# Study Guide: A Nanobody Against a Head Decoration Protein

The target is the head decoration protein from Negativicutes.

Target sequence: MAELVQNVSSQNFDGLIGGTYPHLLTAGVTIVAGAGALKRGTVLGKVSASGKYTTADSSKTDGSQTGCAILINDVDASGEDDVVTEAYVAGMFNADKLIFGSSDTRAKQEDNLVLHNIYLTANH

Starting nanobody, numbered sequentially along the chain: EVQLVESGGGLVQAGESLRLSCAASGSISNAFLQGWYRQPPGKQREGVAAILDDGKIHYAESVKGRFAISKANAKNTVYLQMNSLRPEDTAVYYCKVFDQYSQYWGQGTQVTVSS

Here is the predicted structure of the unmutated complex.
């Protein structure tokens, strides 16, 4: 019985994970207060001044324009408190399951993600 | 184990060109990623350009249209052609190879662009 296969399957209940290679890596992240209710698979960018994360938005200039992580679990950061959670910081992901900000697309963010060791499968 | 040695850095004027080379000690033709990263003074290392094993090429927005990454598999070498250089391109440039299991980095080459 292969525990590695079961672990990938359990993390991939919604098809977000696009493959087992390269290996998934996770890191703790702080989602900034006021970022809203975010779903698993949201592309995150890091605000340079605070080191906190929010939905990546290629129209920004504060650092969060650069997608660099993928949200692991749904969080509600709509209140006045930051939310500590985890994000994927490396791996292969199904582009169809990623959630981009309303002004973003795969095309706008893919270069950023690849340069941060986050790789995308071809669209289905 | 792969060792990477960068060359071609130097001091140039804004608008000029440089070509960086990264020689690998072994075959890199099947590497998952071959790329260039840079660390500007006082800033974190950032991605510049990468070639993936499916042949796709990716660039940071700040260098698109000015920089070109390429490779010569027979020479185990990856290149970065840098045209229309700007003072903000001043950085230490690092070659990176990711083979499937390990990331390998060069020691870096300084590029300084004066105005």
């Amino acid at each position: 019985m292969a525990e590695l296969v079961q672990n990938v399957s359990s993390q991939n209940f919604d098809g977000l994970i696009g493959g087992t290679y390269p290996h998934l890596l996770t890191a703790g992240v702080t989602i900034v207060a006021g970022a809203g209710a975010l779903k698993r698979g949201t592309v995150l960018g890091k605000v340079s001044a605070s080191g906190k994360y929010t939905t990546a938005d290629s129209s920004k200039t504060d650092g969060s324009q650069t997608g660099c992580a993928i949200l692991i679990n749904d969080v509600d950061a709509s209140g006045e408190d930051d939310v500590v959670t985890e994000a994927y910081v490396a791996g292969m992901f199904n582009a169809d399951k990623l959630i981009f900000g309303s002004s973003d697309t795969r095309a706008k963010q893919e270069d950023n993600l690849v340069l941060h060791n986050i790789y995308l499968t071809a669209n289905h | 184990e792969v060792q990477l040695v960068e060359s071609g850095g130097g001091l140039v004027q804004a608008g000029e060109s440089l070509r960086l080379s990264c020689a690998a000690s072994g075959s890199i033709s099947n590497a998952f990623l071959q790329g260039w990263y840079r660390q500007p003074p006082g800033k974190q290392r950032e991605g510049v350009a990468a070639i993936l094993d499916d042949g796709k090429i990716h660039y940071a927005e700040s260098v698109k249209g000015r920089f070109a990454i390429s490779k010569a598999n027979a020479k185990n070498t990856v290149y970065l052609q840098m045209n229309s250089l700007r003072p903000e391109d001043t950085a230490v440039y690092y070659c990176k190879v990711f083979d499937q299991y390990s990331q390998y980095w060069g020691q870096g080459t300084q590029v300084t662009v004066s105005s």

Every structure here is modelled, and every effect on binding is judged in silico from those models, not measured in a laboratory.

## CDR Loops Around Tyr119 and Asp111

Problem: The first incumbent is the starting design. Its Phe32, in CDR1, packs against the target's Tyr119, a strand residue. Its Leu52, in CDR2, packs against Tyr119 and the helix residue Val114. What's the verdict on F32I with L52F?

Solution: Unfavourable, with much weaker binding predicted. The incumbent stays. The model finds no reliable placement for either new side chain, so there are no contacts to read. Isoleucine has no aromatic ring to set against Tyr119, which may contribute.

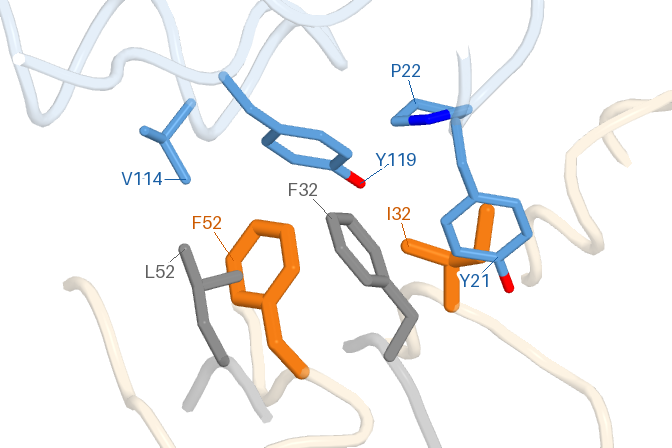
Close-up of F32I and L52F, with the old side chains gray, the new ones orange, and the target's Tyr21, Pro22, Val114 and Tyr119 blue. Here and below, any dashes link polar atoms that lie close in one sampled model; the description keeps to bonds found in a majority of the models.

Problem: His58, in CDR2, packs on the target's helix at Glu110, Asp111 and Val114, and hydrogen-bonds to Asp111. Gln100, in CDR3, makes only slight contact with the target's Tyr21. What's the likely effect of H58E with Q100L?

Solution: Likely a large loss in binding, so neither edit is kept. Both new side chains are placed too uncertainly to interpret. Glutamate brings negative charge towards acidic Glu110 and Asp111, so repulsion may play a part, though the round doesn't separate the two edits.

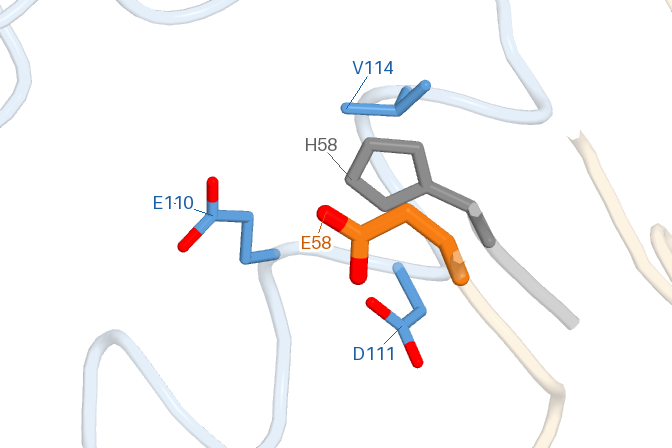
Close-up of H58E, with the target's Glu110, Asp111 and Val114.

Problem: Tyr59, in CDR2, lightly touches the target's Asp111 and Leu115. Asp99, in CDR3, has no lasting contact with the target. Tell me whether Y59F with D99T affects how the binder binds the target.

Solution: It doesn't appear to, according to the prediction, and the incumbent remains. Phe59 keeps the same light touches, and Thr99 gains a faint one with Tyr21. Phenylalanine stays aromatic and close to tyrosine in size, which may be why little changes.

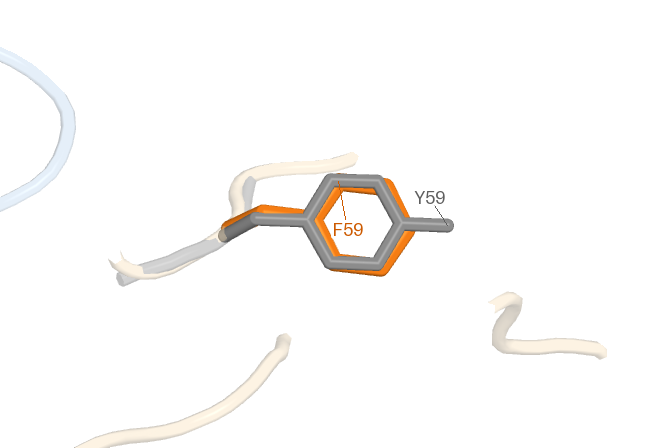
Close-up of Y59F, where no target residue is close enough to be drawn.

## Between Tyr21 and the Helix

Problem: In the incumbent, Phe32 of CDR1 packs on the target's Tyr119, while Gln100 of CDR3 just reaches Tyr21. Suppose someone swapped in F32I and Q100W. Would that be an upgrade for binding?

Solution: No, a downgrade is predicted, and the incumbent stands. Trp100 packs on Tyr21 and Met92, and the binder's Phe98 now packs on Tyr119, but Ile32 keeps no lasting contact. The lost aromatic packing at position 32 may outweigh those gains.

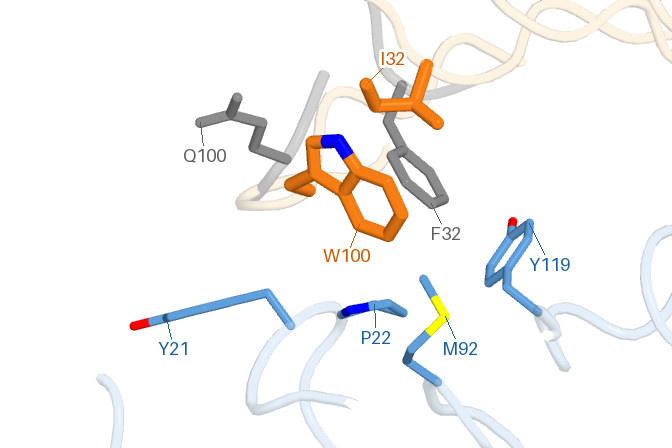
Close-up of Q100W and F32I, with the target's Tyr21, Pro22, Met92 and Tyr119.

Problem: His58 packs on Glu110, Asp111 and Val114 of the target and hydrogen-bonds to Asp111. Its CDR2 neighbour Tyr59 grazes Asp111 and Leu115. Would H58R with Y59R be a step backward for this binder?

Solution: Yes, binding is expected to worsen greatly, and both edits are dropped. Neither arginine settles into a trustworthy position. Arginine's charge is opposite to that of Glu110 and Asp111, so attraction alone evidently doesn't rescue this pair, and the model leaves the loss unexplained.

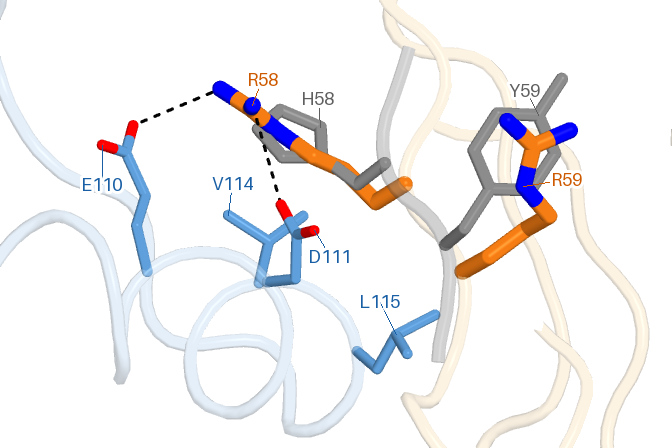
Close-up of H58R and Y59R, with the target's Glu110, Asp111, Val114 and Leu115.

Problem: Leu33, in CDR1, packs on the target's Tyr119, and Leu52, in CDR2, packs on both Tyr119 and Val114. What's the verdict on L33W with L52M?

Solution: Unfavourable, with far weaker binding predicted. The incumbent is unchanged. Trp33 still packs on Tyr119, but Met52 only skims Val114 and no longer reaches Tyr119. That thinner packing at position 52 may contribute, though the larger Trp33 could matter too.

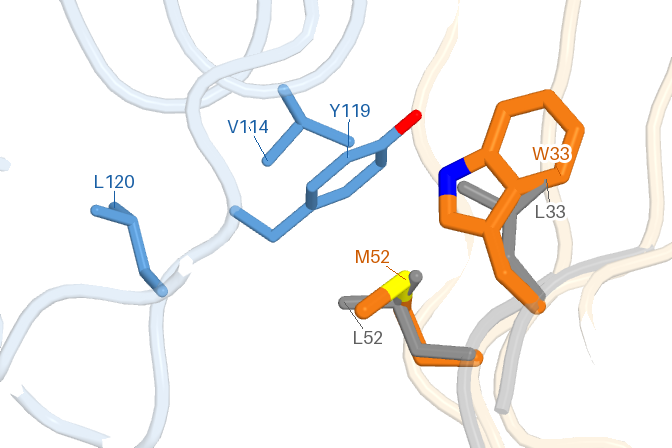
Close-up of L33W and L52M, the old binder laid onto the new pose, with the target's Val114, Tyr119 and Leu120.

Problem: The same two leucines are edited again, starting from the same contacts: Leu33 against Tyr119, and Leu52 against Val114 and Tyr119. What's the likely effect of L33F with L52W?

Solution: Likely a large loss in binding, and the incumbent holds. The model cannot place either aromatic side chain with assurance. Both are bulkier than leucine, so crowding is a possible reason, but the round can't say which edit matters more.

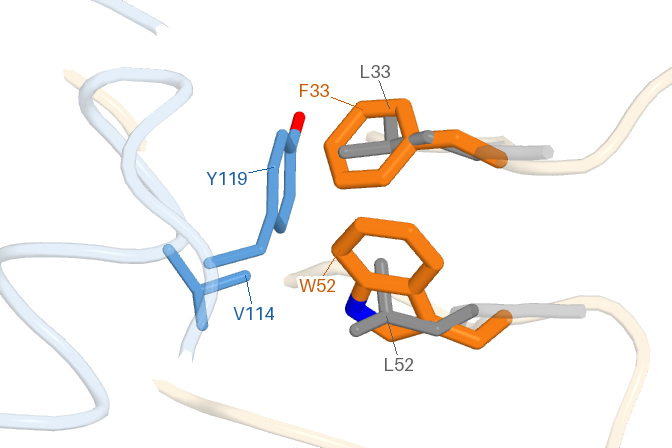
Close-up of L52W and L33F, the variant laid onto the earlier design's pose, with the target's Val114 and Tyr119.

## CDR2 and CDR3 Contacts

Problem: Tyr59 of CDR2 makes light contact with the target's Asp111 and Leu115, and Gln100 of CDR3 does the same with Tyr21. Tell me whether Y59W with Q100E affects how the binder binds the target.

Solution: It doesn't appear to, as modelled, so the incumbent is retained. Trp59 keeps the light contacts. Glu100 packs on Tyr21, and the backbone of the binder's Asp99 gains a hydrogen bond to that residue. These local gains may simply be too small to shift the result.

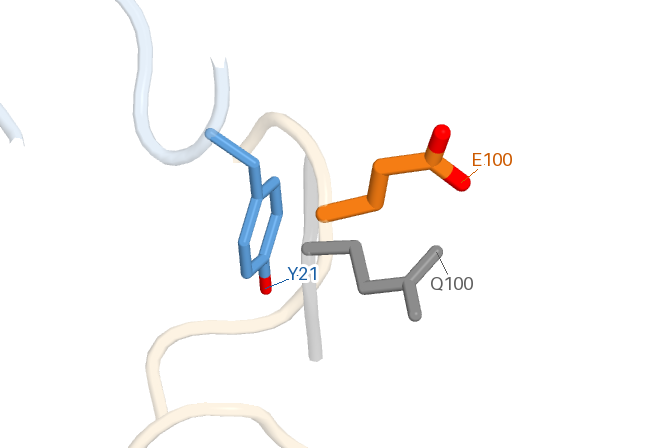
Close-up of Q100E, with the target's Tyr21.

Problem: Leu52 packs on Val114 and Tyr119 of the target, while Lys96, in CDR3, hydrogen-bonds to the loop residue Asn117. Suppose someone swapped in L52V and K96T. Would that be an upgrade for binding?

Solution: No, the prediction is more of a wash, and neither edit is carried forward. Val52 keeps Tyr119 but not Val114, and Thr96 loses the contact with Asn117. The binder's Tyr37 now packs on Leu115, which may offset some of what is lost.

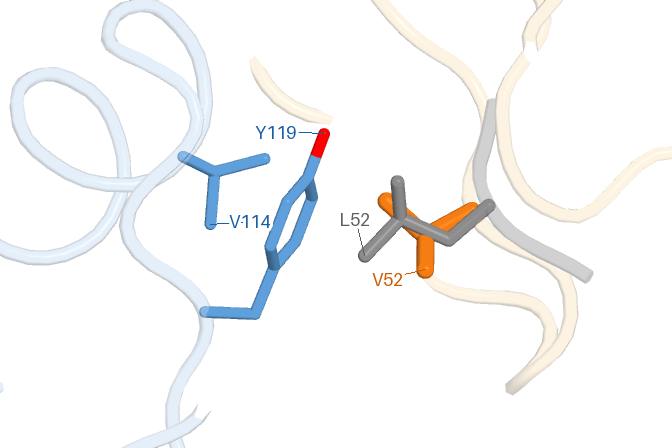
Close-up of L52V, with the target's Val114 and Tyr119.

Problem: Leu52 is now edited alone. In the incumbent it packs on the target's Val114 and Tyr119. Would L52R be a step backward for this binder?

Solution: No, the prediction is more like standing still, and the incumbent remains. Arg52 gives up that packing but hydrogen-bonds to the backbone of the target's Leu120, and the binder's Phe98 now packs on Tyr119. A polar contact may be compensating for a lost greasy one.

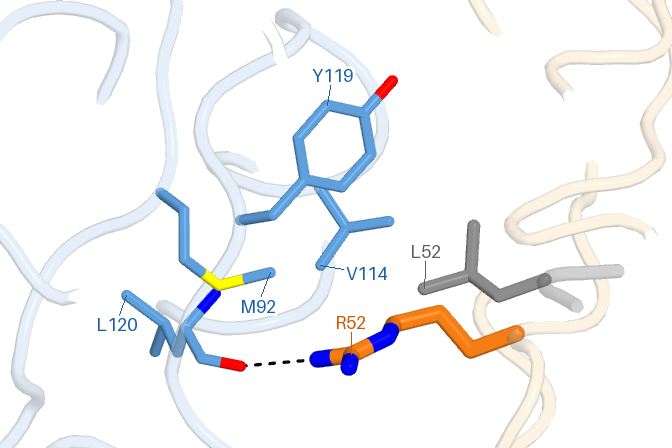
Close-up of L52R, with the target's Met92, Val114, Tyr119 and Leu120.

## Loop Residues at and Behind the Contact Surface

Problem: Gln34, in CDR1, and Ser102, in CDR3, both lack lasting contact with the target. What's the verdict on Q34V with S102N?

Solution: Favourable: binding is predicted to improve, and both edits join the incumbent. Val34 and Asn102 make no lasting target contact either, so their own contacts don't explain the gain. Nor does the round show which edit supplies it.

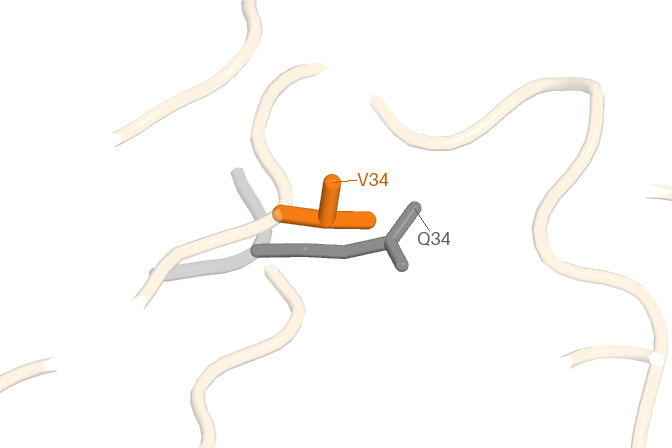
Close-up of Q34V, where no target residue is close enough to be drawn.

Problem: In the new incumbent, Phe32 packs on the target's Pro22, Met92 and Tyr119, while Tyr59 still lightly touches Asp111 and Leu115. What's the likely effect of F32I with Y59L?

Solution: Likely a large loss in binding, so the incumbent stays. Ile32 packs on Tyr21 and Tyr119 but no longer on Pro22 or Met92, and Leu59 keeps the light contacts. Both edits remove an aromatic ring, which may contribute, but their effects aren't separated.

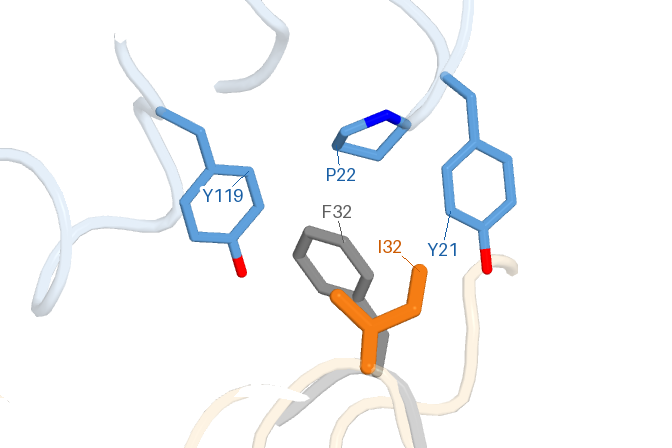
Close-up of F32I, the old binder laid onto the new pose, with the target's Tyr21, Pro22 and Tyr119.

Problem: Asp99, in CDR3, makes no lasting contact with the target. Tell me whether D99Q affects how the binder binds the target.

Solution: It seems to: binding is predicted to improve, and the edit is carried forward. Gln99 brushes the target's Tyr21. So slight a contact doesn't clearly account for the gain, which here belongs to a single edit.

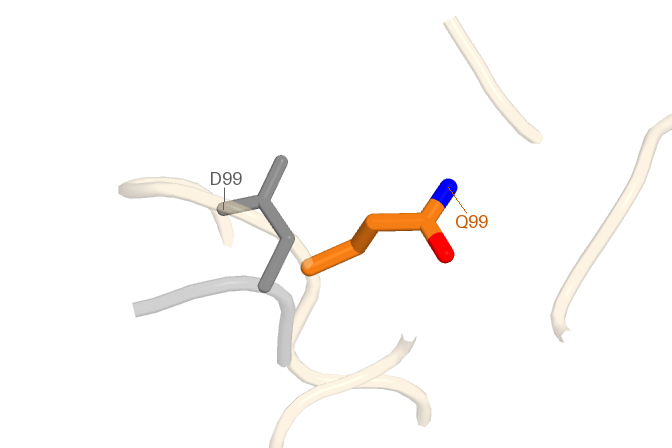
Close-up of D99Q, where no target residue is close enough to be drawn.

Problem: Ala50, in CDR2, lightly touches the target's Leu115. Tyr59 does likewise with Asp111 and Leu115. Suppose someone swapped in A50I and Y59R. Would that be an upgrade for binding?

Solution: No, a downgrade is predicted, and both edits are rejected. Ile50 packs on Val114 and Leu115, and Arg59 keeps light contact with Asp111 and Leu115. However, Gln100 loses its backbone hydrogen bond to the target's Tyr21, which may help explain the loss.

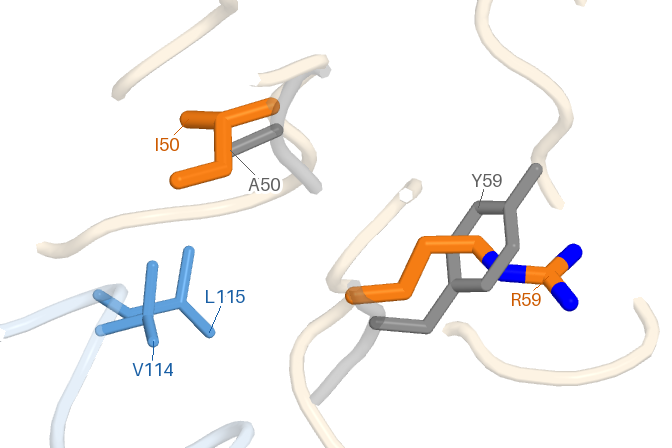
Close-up of A50I and Y59R, with the target's Val114 and Leu115.

## CDR3 and Its Neighbours

Problem: Phe32 of CDR1 packs on the target's Tyr21, Pro22, Met92 and Tyr119. Phe98 of CDR3 packs on Pro22. Would F32G with F98S be a step backward for this binder?

Solution: Yes, binding is predicted to worsen greatly, and the incumbent is kept. Neither Gly32 nor Ser98 has a lasting target contact. Removing two large aromatic side chains strips away hydrophobic packing, a likely reason for the loss, though their shares can't be divided.

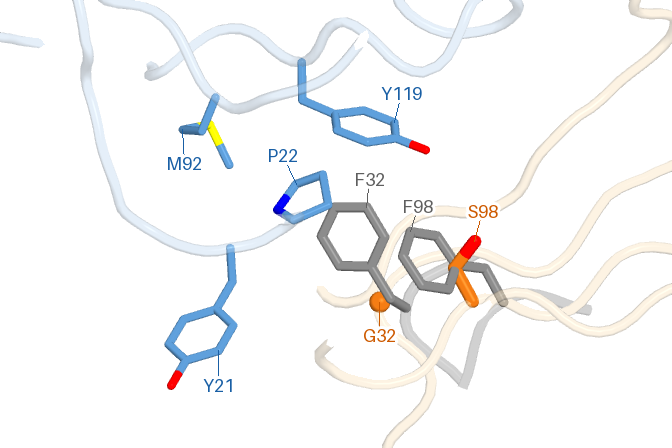
Close-up of F32G and F98S, with the target's Tyr21, Pro22, Met92 and Tyr119.

Problem: In CDR3, Lys96 hydrogen-bonds to the target's Asn117, and Tyr101 packs on Tyr21 and His23. What's the verdict on K96E with Y101D?

Solution: Unfavourable, with weaker binding predicted. The incumbent survives. Glu96 only grazes Asn117. Asp101 keeps its packing and adds a hydrogen bond to His23, but Gln100's backbone hydrogen bond to Tyr21 disappears. The lost polar contacts may outweigh the new one.

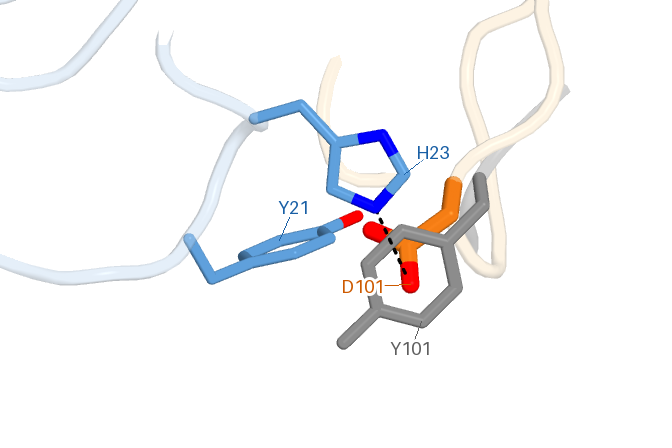
Close-up of Y101D, with the target's Tyr21 and His23.

Problem: An earlier pair returns on the improved incumbent. His58 packs on Glu110, Asp111 and Val114 and hydrogen-bonds to Asp111, and Tyr59 lightly touches Asp111 and Leu115. What's the likely effect of H58R with Y59R?

Solution: Likely a large loss in binding, as before, and the incumbent stays. This time Arg58 is placed: it keeps the packing and forms salt bridges with Glu110 and Asp111. Arg59 keeps its light contacts. The contacts look favourable, so they don't explain the loss.

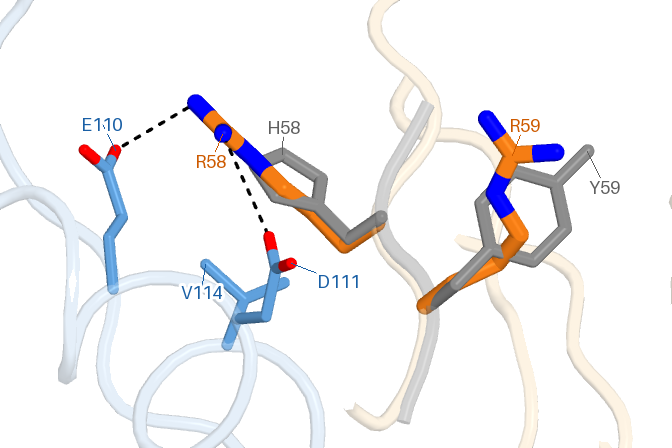
Close-up of H58R and Y59R, with the target's Glu110, Asp111 and Val114.

Problem: Ile57, in CDR2, has no lasting target contact. Gln100, in CDR3, hydrogen-bonds to Tyr21 through its backbone. Tell me whether I57K with Q100G affects how the binder binds the target.

Solution: It seems to: binding is predicted to improve, and both edits are adopted. Lys57 still makes no lasting contact, and Gly100 preserves the backbone hydrogen bond. The binder's Lys56 no longer sits near the like-charged Arg106 of the target, which may help. The edits' separate contributions remain unknown.

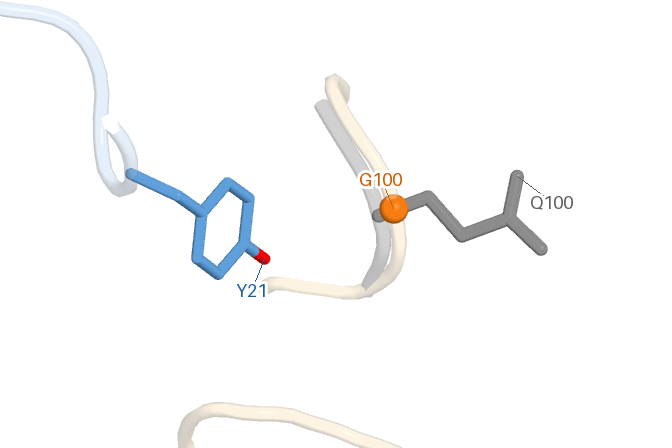
Close-up of Q100G, with the target's Tyr21.

## The Final Interface

The last incumbent is the overall best, predicted to bind far better than the start. It carries Q34V, S102N, D99Q, I57K and Q100G.

Final design: EVQLVESGGGLVQAGESLRLSCAASGSISNAFLVGWYRQPPGKQREGVAAILDDGKKHYAESVKGRFAISKANAKNTVYLQMNSLRPEDTAVYYCKVFQGYNQYWGQGTQVTVSS

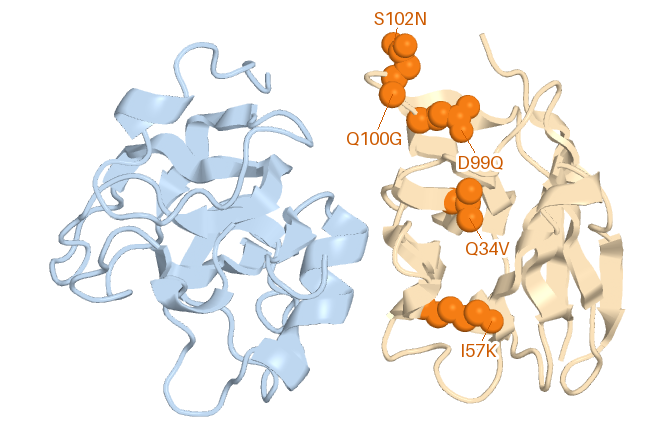
The whole final complex, with the target pale blue, the binder pale orange, and the side chains that differ from the start as orange spheres.

## What This Target Wants From a Binder

The predictions favor an aromatic side chain at position 32, where phenylalanine packs on Tyr21, Pro22, Tyr119 and His124. Every replacement there loses, though always alongside another edit. Phe98 on Pro22 and Leu33 on Tyr119 also look worth keeping, with the same caution.

Position 58 favors histidine, which packs on the helix and hydrogen-bonds to Asp111. Glutamate and arginine both fail in pairs, so adding charge there looks risky, even when it forms salt bridges. Nearby, Lys64 pairs its positive charge with Asp111, but is never tested.

Position 52 is more forgiving: arginine alone is neutral, as is valine paired with K96T. Position 59 tolerates aromatic replacements, while leucine and arginine appear only in losing pairs.

In CDR3, the predictions favor glutamine at 99 and accept glycine at 100, whose backbone still bonds to Tyr21. Tyr101 packs on Tyr21 and His23. Lys96 bonds to Asn117, but that bond may not be essential. Finally, gains can come from residues without lasting target contact, so counting on visible contacts alone would miss useful edits.